The nanobody covered a largely helical face of sporulation initiation phosphotransferase F from Bacteroidota. There, hydrophobic side chains from a helix and a neighbouring loop form a patch bordered by charged and polar residues.

Target sequence: MPKIKILYIDDEDINLRLFKINLEKKYQIFTAQNGVQGLEILAQESDIQIVVSDMRMPYMNGEEFISKAKEIYPNIVYYILSGFDITDKIQEFIEKGTIKKHFRKPFNLKEIGLELEKAVSH

Starting nanobody: EVQLVESGGRLVRTGGSLRLSCAASGSVSSISVIGWFRQAPGKEREVVALILIKVNRTWHADFVKGRFTISRDNAKNTVYLQMNSLKPEDTAVYYCAATVIGKDRIYWGQGTQVTVSS

Predicted starting complex, target first:
Amino acid sequence: MPKIKILYIDDEDINLRLFKINLEKKYQIFTAQNGVQGLEILAQESDIQIVVSDMRMPYMNGEEFISKAKEIYPNIVYYILSGFDITDKIQEFIEKGTIKKHFRKPFNLKEIGLELEKAVSH
Amino acid sequence: EVQLVESGGRLVRTGGSLRLSCAASGSVSSISVIGWFRQAPGKEREVVALILIKVNRTWHADFVKGRFTISRDNAKNTVYLQMNSLKPEDTAVYYCAATVIGKDRIYWGQGTQVTVSS
């Protein structure tokens, strides 16, 4: 079976490397440094199933990116990472089903790994 | 390489309309995302509108609320931003920008000034 494709968006290169190194054994990981590059990758890789987006990014924040990406790709499962506690907007996104879950930085890769396994198994 | 040249920025009155143009040249067949960003004095550069070429979808930031419309003339390799119902807060330098398949960067034009007077 081909690996499940995941897109991770974060403006800090070290975070991109850490996410990829820890998850690439099980998943095919695509990375982008901003939402515009993220949209480019989604257009090129039609079978990406999961998007994990940082909240704070240049040009558009994670809320704006995910809201617009979901209009185009409604069947992708979306997650947000942030360095702060859940906000009213993030809570609204969860309640509407726009994102499945919010994760807090720094990464708990065990927690993220377990959630991703649930997402790919339905 | 891709080169982007913006034009059409000028002074307009509140409520007025303006059309910006972005001429793309060079490796234009490799452009994957193209559109408009803006930067007001003292603020960070932000996306205004994009065209996602491969999926043929347009995308507009919420703050333009149907006032701006992005479009493309494929024969001329030109992207337009139609700006209607202009407000003073739309005053900014507007940049054309593009991504290119296989390159890990955003290509920028030089910018065109839009000033909306009260």

All structures and outcomes here were computed, and none was tested by experiment. Numbering is sequential along each chain and follows no antibody scheme.

In the starting model, the binder's Phe37, Arg45, Val47, Ile106 and Trp108 gathered around target Tyr59. Its Ser32 and Thr99 hydrogen-bonded to target Glu40, its CDR2 lay across target Leu39, Ala43 and Met60, and its Asp62 formed a salt bridge with target Lys68. This design was the first running best.

## Round 1: positions 52 and 59

In this binder, Leu52→Val/Trp59→Ser was predicted to reduce binding sharply. In CDR2, Leu52 had rested against target Leu39, and Trp59 against target Met60, Glu64 and Lys68. The variant could not be placed reliably. Both mutations shrank side chains, so lost packing is a plausible cause.

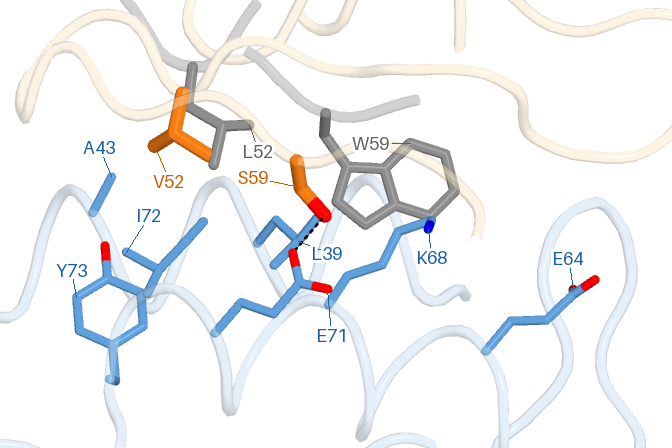
Leu52→Val/Trp59→Ser near target Leu39, Glu64 and Lys68, with old side chains gray, new ones orange and target residues blue. These views use one predicted model apiece and draw its polar contacts as dashes; only those that persist from model to model count as bonds in the text.

## Round 2: positions 32 and 52

For Ser32→Ile/Leu52→Ile, the model expected binding to rise substantially. Position 32 in CDR1 traded its hydrogen bond to target Glu40 for packing against Glu40 and Gln44. Ile52 kept the contact with target Leu39, and Ile106 now reached target Val36. Better nonpolar fit may explain the gain, though neither mutation can be credited alone. The pair became the running best.

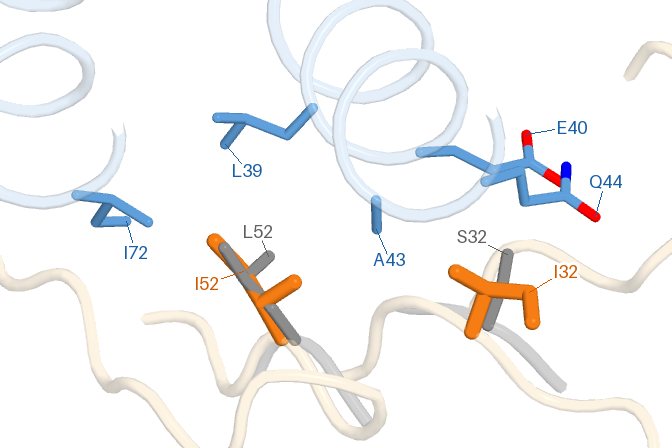
Ser32→Ile/Leu52→Ile beside target Leu39, Glu40 and Gln44.

## Round 3: positions 33 and 104

The binder was changed by Val33→Phe/Asp104→Tyr, and predicted binding was severely impaired. Val33 in CDR1 had sat against target Leu39 and Glu40, while Asp104 in CDR3 hydrogen-bonded to target Gln37. No trustworthy complex emerged, possibly because phenylalanine was too bulky so close to the helix.

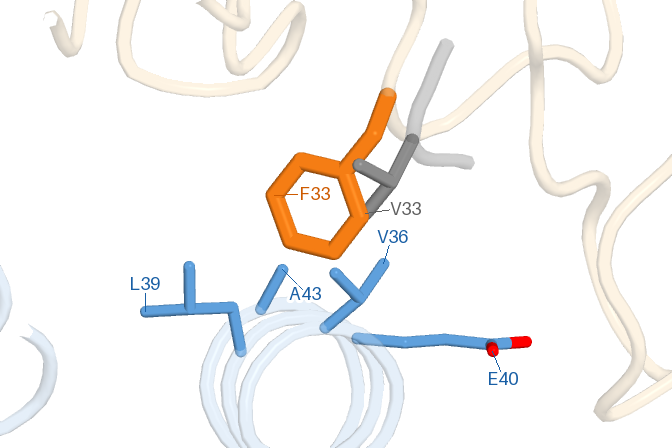
Val33→Phe beside target Val36, Leu39 and Glu40.

## Round 4: positions 54 and 101

The bottom line on Lys54→Tyr/Ile101→Asn was far poorer predicted binding. Lys54 in CDR2 had leaned on target Ala43, and Ile101 in CDR3 on target Gln44. A rigid ring or a polar amide could have spoiled that packing, but the variant's placement was too uncertain to tell.

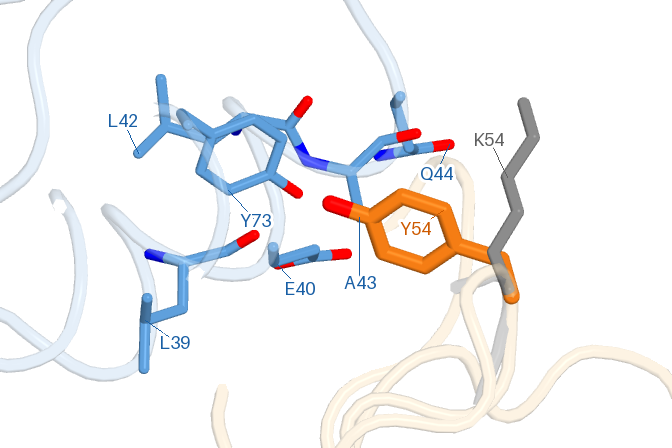
Lys54→Tyr, laid onto the earlier design's pose, near target Ala43, Gln44 and Tyr73.

## Round 5: positions 32 and 106

Ile32→His/Ile106→Asp, compared with the running best, was predicted to reduce affinity greatly. Ile32 had covered target Glu40 and Gln44, and Ile106 in CDR3 had met target Val36 and Tyr59. The variant found no dependable binding mode. Burying a carboxylate against nonpolar surface is costly, making Asp106 a suspect, although the histidine may have contributed.

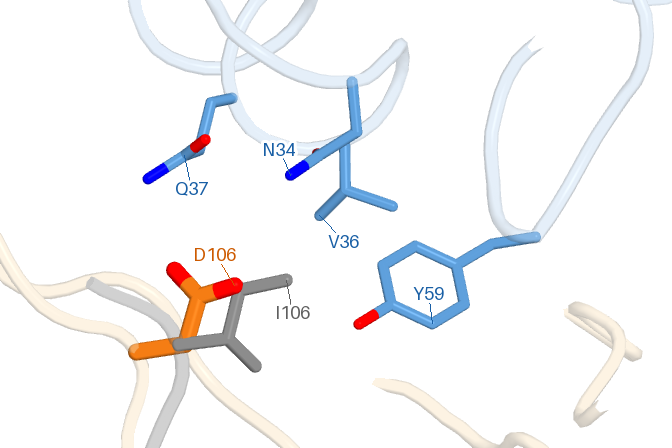
Ile106→Asp, superposed on the earlier pose, near target Val36 and Tyr59.

## Round 6: positions 50 and 57

Computed affinity after Leu50→Val/Arg57→Tyr was much reduced. Within CDR2, Leu50 had only grazed target Val36, Leu39 and Met60, while Arg57 lay along target Ile72. The new complex was too uncertain to read, and those modest contacts do not explain so large a loss.

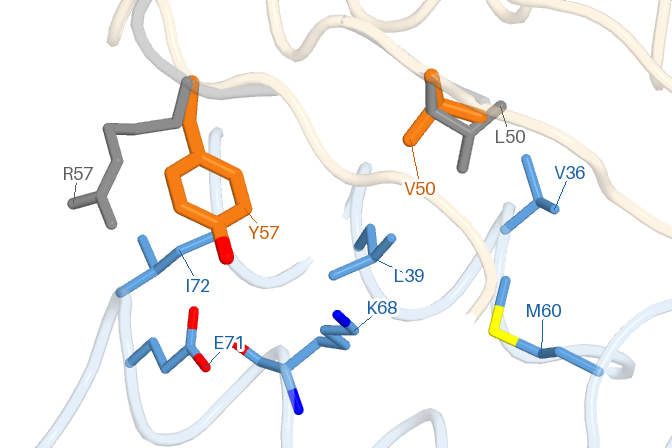
Leu50→Val/Arg57→Tyr, laid onto the earlier pose, near target Val36, Leu39 and Ile72.

## Round 7: position 106

In this binder, Ile106→Leu boosted predicted binding. Leucine touched target Val36 and Tyr59, just as isoleucine had. Since the two have the same size and similar hydrophobicity, moving the branch outward presumably improved the fit. The gain belonged to this mutation alone, and Leu106 joined the running best.

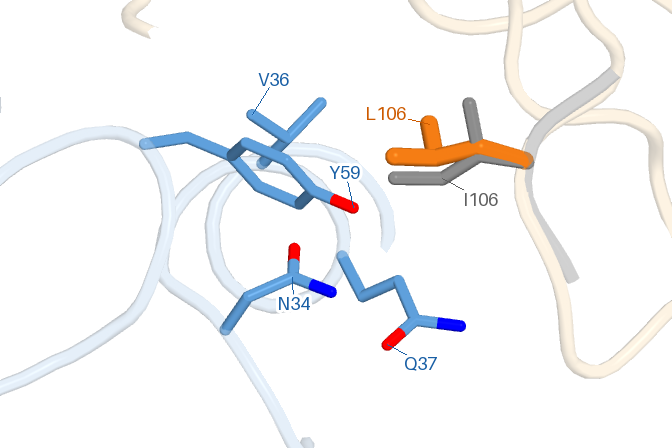
Ile106→Leu beside target Val36 and Tyr59.

## Round 8: positions 30 and 104

For Ser30→Arg/Asp104→Gly, the model expected binding to hold roughly level. Position 30 in CDR1 made no lasting contact with either side chain. Gly104 still hydrogen-bonded to target Gln37, through its backbone, suggesting that the carboxylate was dispensable. Neither mutation was kept.

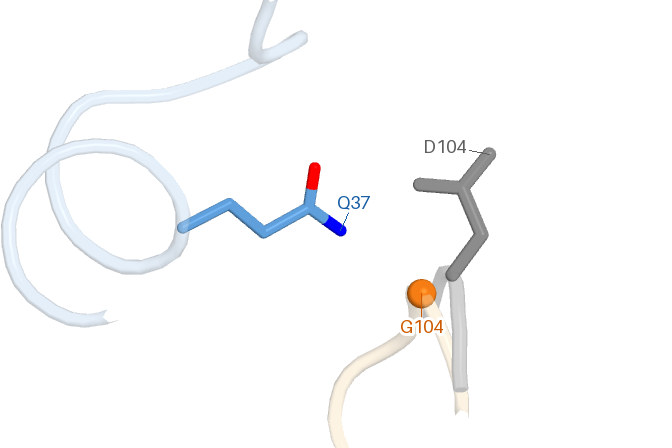
Asp104→Gly next to target Gln37.

## Round 9: position 59

The binder was changed by Trp59→Asn, and a steep loss of predicted binding followed. The indole had spread over target Met60, Glu64 and Lys68, and without it the model could not settle on a complex. This isolated binder position 59 as important, probably because a small polar amide cannot cover methionine and the aliphatic stem of lysine.

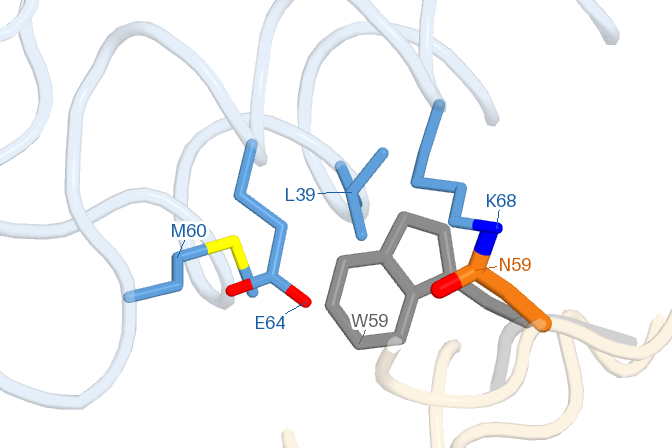
Trp59→Asn, superposed on the earlier pose, near target Met60, Glu64 and Lys68.

## Round 10: positions 54 and 100

The verdict on Lys54→Val/Val100→Ala was much poorer modelled binding. Lys54 had contacted target Ala43, whereas Val100 in CDR3 merely brushed target Glu40. With no reliable structure, the cause remained open. The shorter side chains may have lost reach or altered the shapes of their loops.

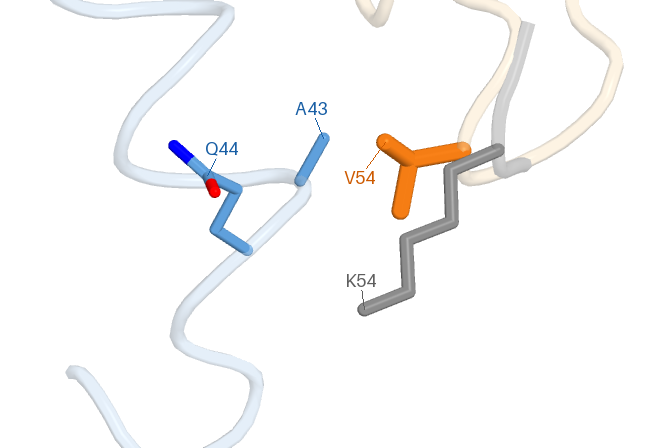
Lys54→Val, laid onto the earlier pose, near target Ala43 and Gln44.

## Round 11: positions 52 and 57

Ile52→Leu/Arg57→Ser was predicted to lower affinity far below that of the running best. Leu52 still met target Leu39, but Ser57 scarcely reached target Ile72, against which arginine had lain. The backbone hydrogen bond from binder His60 to target Lys68 also disappeared. These losses may have outweighed relief from a like-charge approach between binder Asp62 and target Glu64.

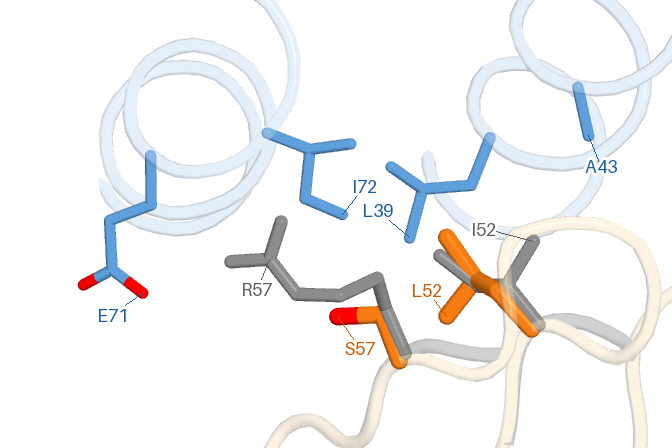
Ile52→Leu/Arg57→Ser beside target Leu39, Glu71 and Ile72.

## Round 12: positions 52 and 54

Expected affinity after Ile52→Tyr/Lys54→Met was greatly reduced. The old side chains had engaged target Leu39 and Ala43, respectively, and the variant had no convincing placement. Tyrosine may have crowded a site suited to an aliphatic residue, but its effect cannot be separated from losing the lysine.

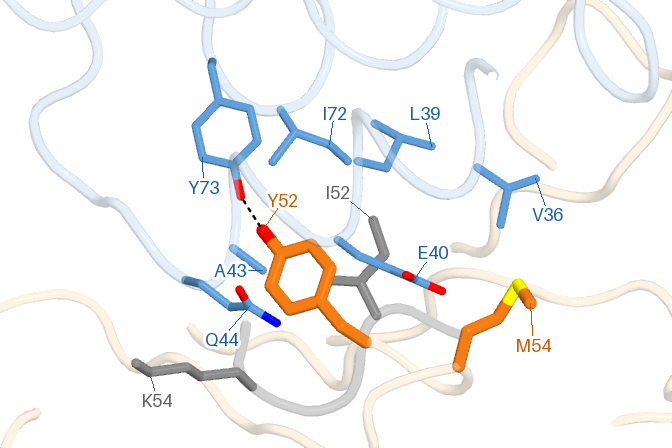
Ile52→Tyr/Lys54→Met near target Leu39, Ala43 and Tyr73.

## Round 13: positions 32 and 59

In this binder, Ile32→Gly/Trp59→Tyr was predicted to strengthen binding. Gly32 only skimmed target Glu40 and Gln44, while the binder's new Tyr59 retained target Met60 and Lys68 but left Glu64.

The surrounding polar contacts rearranged. Target Lys68 lost its bonds to binder His60 and Asp62 and gained one to the Thr58 backbone, and Asp62 no longer crowded target Glu64. Binder Arg57 formed a salt bridge with target Glu71, though it also approached the positive Lys68. This rearrangement may have paid for the lost packing. Both mutations entered the running best.

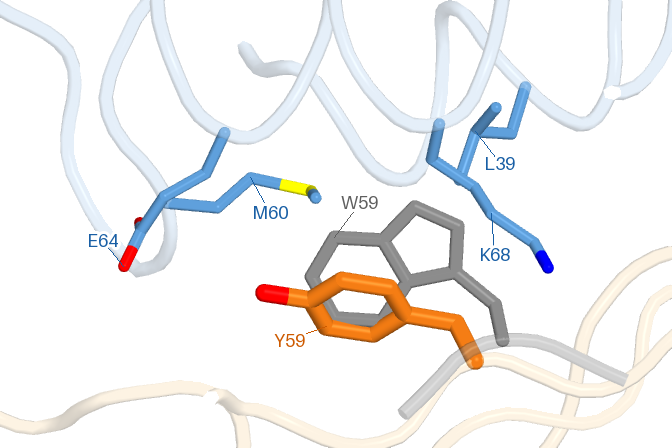
Trp59→Tyr beside target Met60, Glu64 and Lys68.

## Round 14: positions 50 and 55

For Leu50→Val/Val55→Thr, the model expected binding to fall steeply. Position 50 lost its hold on target Val36 and only grazed Leu39, while position 55, also in CDR2, lost faint contacts with target Ala43 and Tyr73. Binder Val33 and Ile52 came away from target Leu39, and Val47 stopped packing against target Tyr59. The hydrophobic centre apparently loosened, even as binder Asp62 regained its salt bridge to target Lys68.

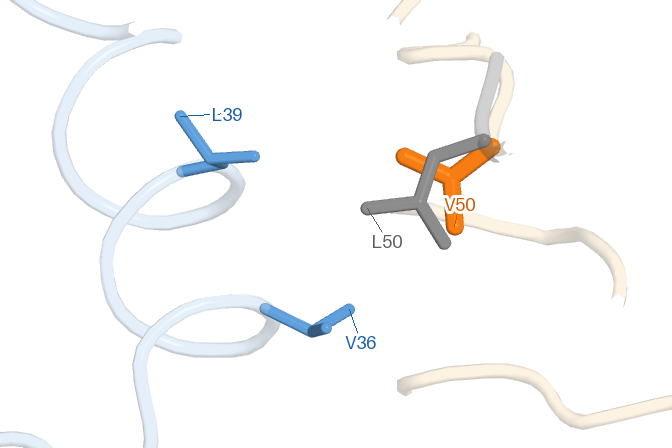
Leu50→Val beside target Val36 and Leu39.

## Round 15: positions 52 and 57 again

The binder was changed once more by Ile52→Leu/Arg57→Ser, with essentially no net effect on predicted binding. Leu52 maintained contact with target Leu39, although binder Val33 lost it. Ser57 gave up target Glu71 and Ile72 but replaced the like-charge approach to Lys68 with a hydrogen bond. That compensation may explain why a pair so costly in round 11 was tolerated in this background. The running best stood.

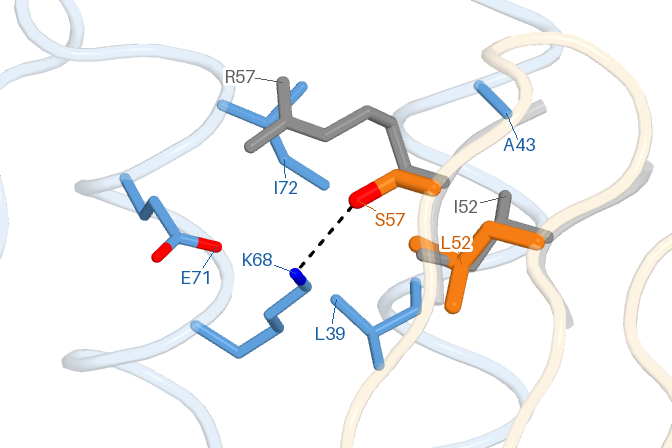
Ile52→Leu/Arg57→Ser near target Leu39, Lys68 and Glu71.

## Round 16: positions 32 and 57

The upshot of Gly32→Tyr/Arg57→Lys was far poorer computed binding. Gly32 had lain lightly by target Glu40 and Gln44, and Arg57 had engaged target Glu71 and Ile72. No credible complex was obtained. Since serine had just been tolerated at 57, the bulky tyrosine is the likelier cause, though it was not tested alone.

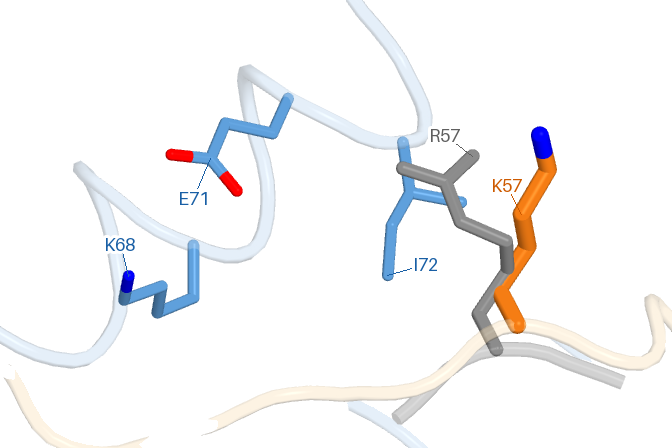
Arg57→Lys beside target Lys68, Glu71 and Ile72.

## Round 17: positions 50 and 104

Leu50→Trp/Asp104→Thr, compared with the running best, was predicted to reduce affinity. Trp50 reached beyond target Val36 to Leu39, Met60 and Lys68, and Thr104 replaced glancing contacts with a backbone hydrogen bond to target Gln37. Other gains included a salt bridge from binder Glu44 to target Arg56. However, binder Val33 lost target Leu39 and Lys54 lost target Ala43, so the indole may have won its contacts by displacing its neighbours.

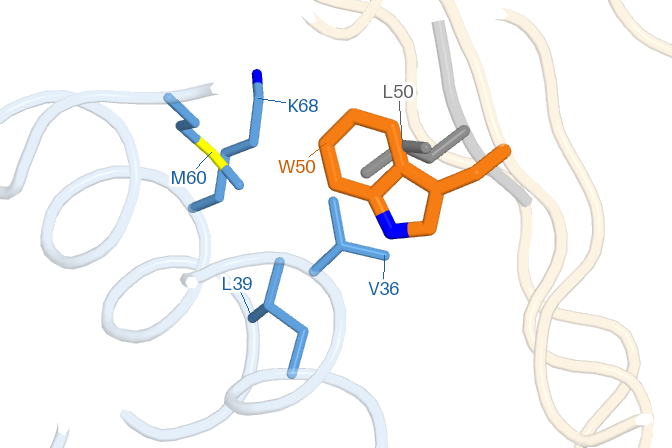
Leu50→Trp among target Val36, Leu39, Met60 and Lys68.

## Round 18: positions 32 and 59 again

Modelled affinity after Gly32→Tyr/Tyr59→Gln was severely reduced. The binder lost the ring covering target Met60 and Lys68 and acquired one where glycine had skirted target Glu40 and Gln44. Its placement was unreliable, and either mutation could be responsible, since both echoed earlier losses.

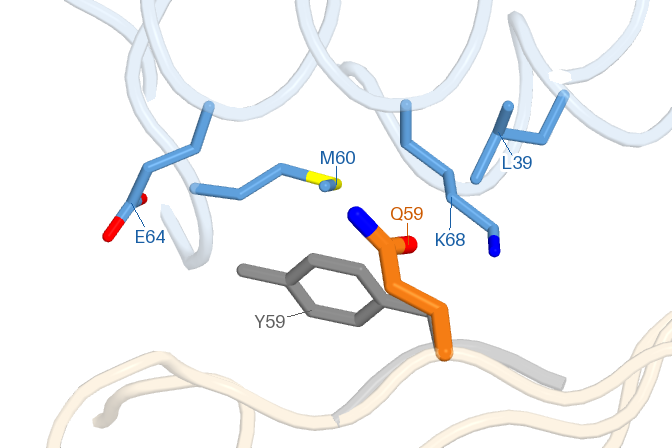
Binder Tyr59→Gln, laid onto the earlier pose, near target Met60 and Lys68.

## Round 19: position 101

In this binder, Ile101→Ser did not appreciably alter predicted binding. Packing against target Gln44 gave way to a faint touch on Glu40. Binder Arg57 lost both its salt bridge to target Glu71 and its unfavourable proximity to Lys68, changes that may have offset each other. The mutation was not retained.

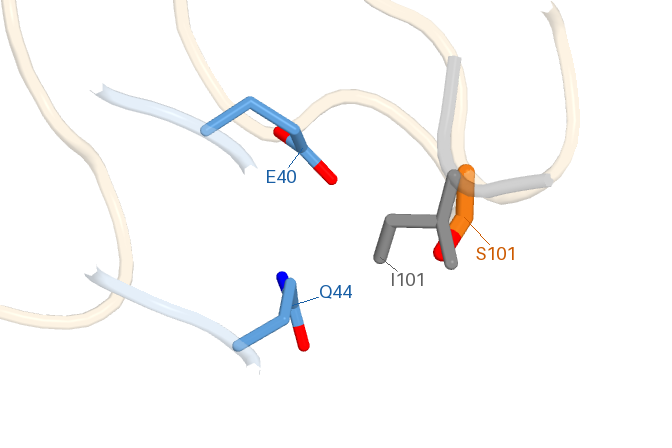
Ile101→Ser beside target Glu40 and Gln44.

## The overall best and what the target wants

The best design came from round 13. It carried Ser32→Gly/Leu52→Ile/Trp59→Tyr/Ile106→Leu relative to the start and was predicted to bind far better, with a confidently modelled interface.

Final sequence: EVQLVESGGRLVRTGGSLRLSCAASGSVSSIGVIGWFRQAPGKEREVVALIIIKVNRTYHADFVKGRFTISRDNAKNTVYLQMNSLKPEDTAVYYCAATVIGKDRLYWGQGTQVTVSS

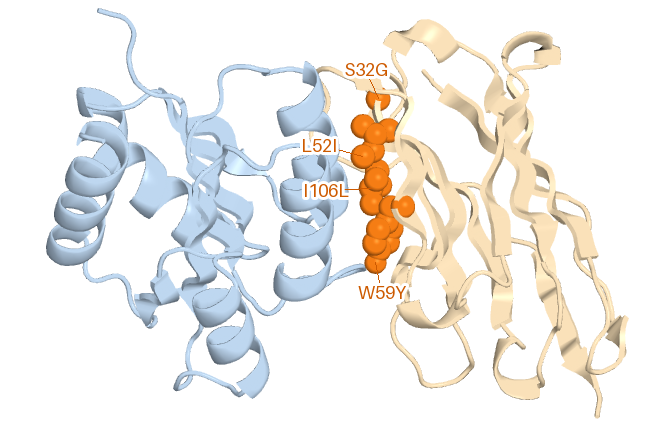
The final complex, with the target pale blue, the binder pale orange and side chains that differ from the start as orange spheres.

The predictions favour close-fitting aliphatic side chains over target Val36 and Leu39, supplied by binder Val33, Leu50, Ile52 and Leu106. Of these, only Leu106 was shown to help in isolation. It also joined framework Phe37, Arg45, Val47 and Trp108 around target Tyr59, whose backbone paired with that of Val47. Those framework residues were never varied, nor was Thr99, which hydrogen-bonded to target Glu40.

The models also favour an aromatic ring at binder position 59 to cover target Met60 and Lys68. Lys54 seems worth keeping against target Ala43, although it was only ever replaced alongside another mutation. Binder positions 30, 101 and 104 appeared more forgiving, and the value of Arg57 near target Glu71 and Ile72 seemed to depend on its surroundings.

The predictions argue against a small polar residue at binder position 59. On the weaker evidence of paired mutations, they also discourage rings at 32, 33 or 52, a charge at 106, and either shrinking or enlarging Leu50. On this surface, they favour a snug hydrophobic fit over simply adding contacts.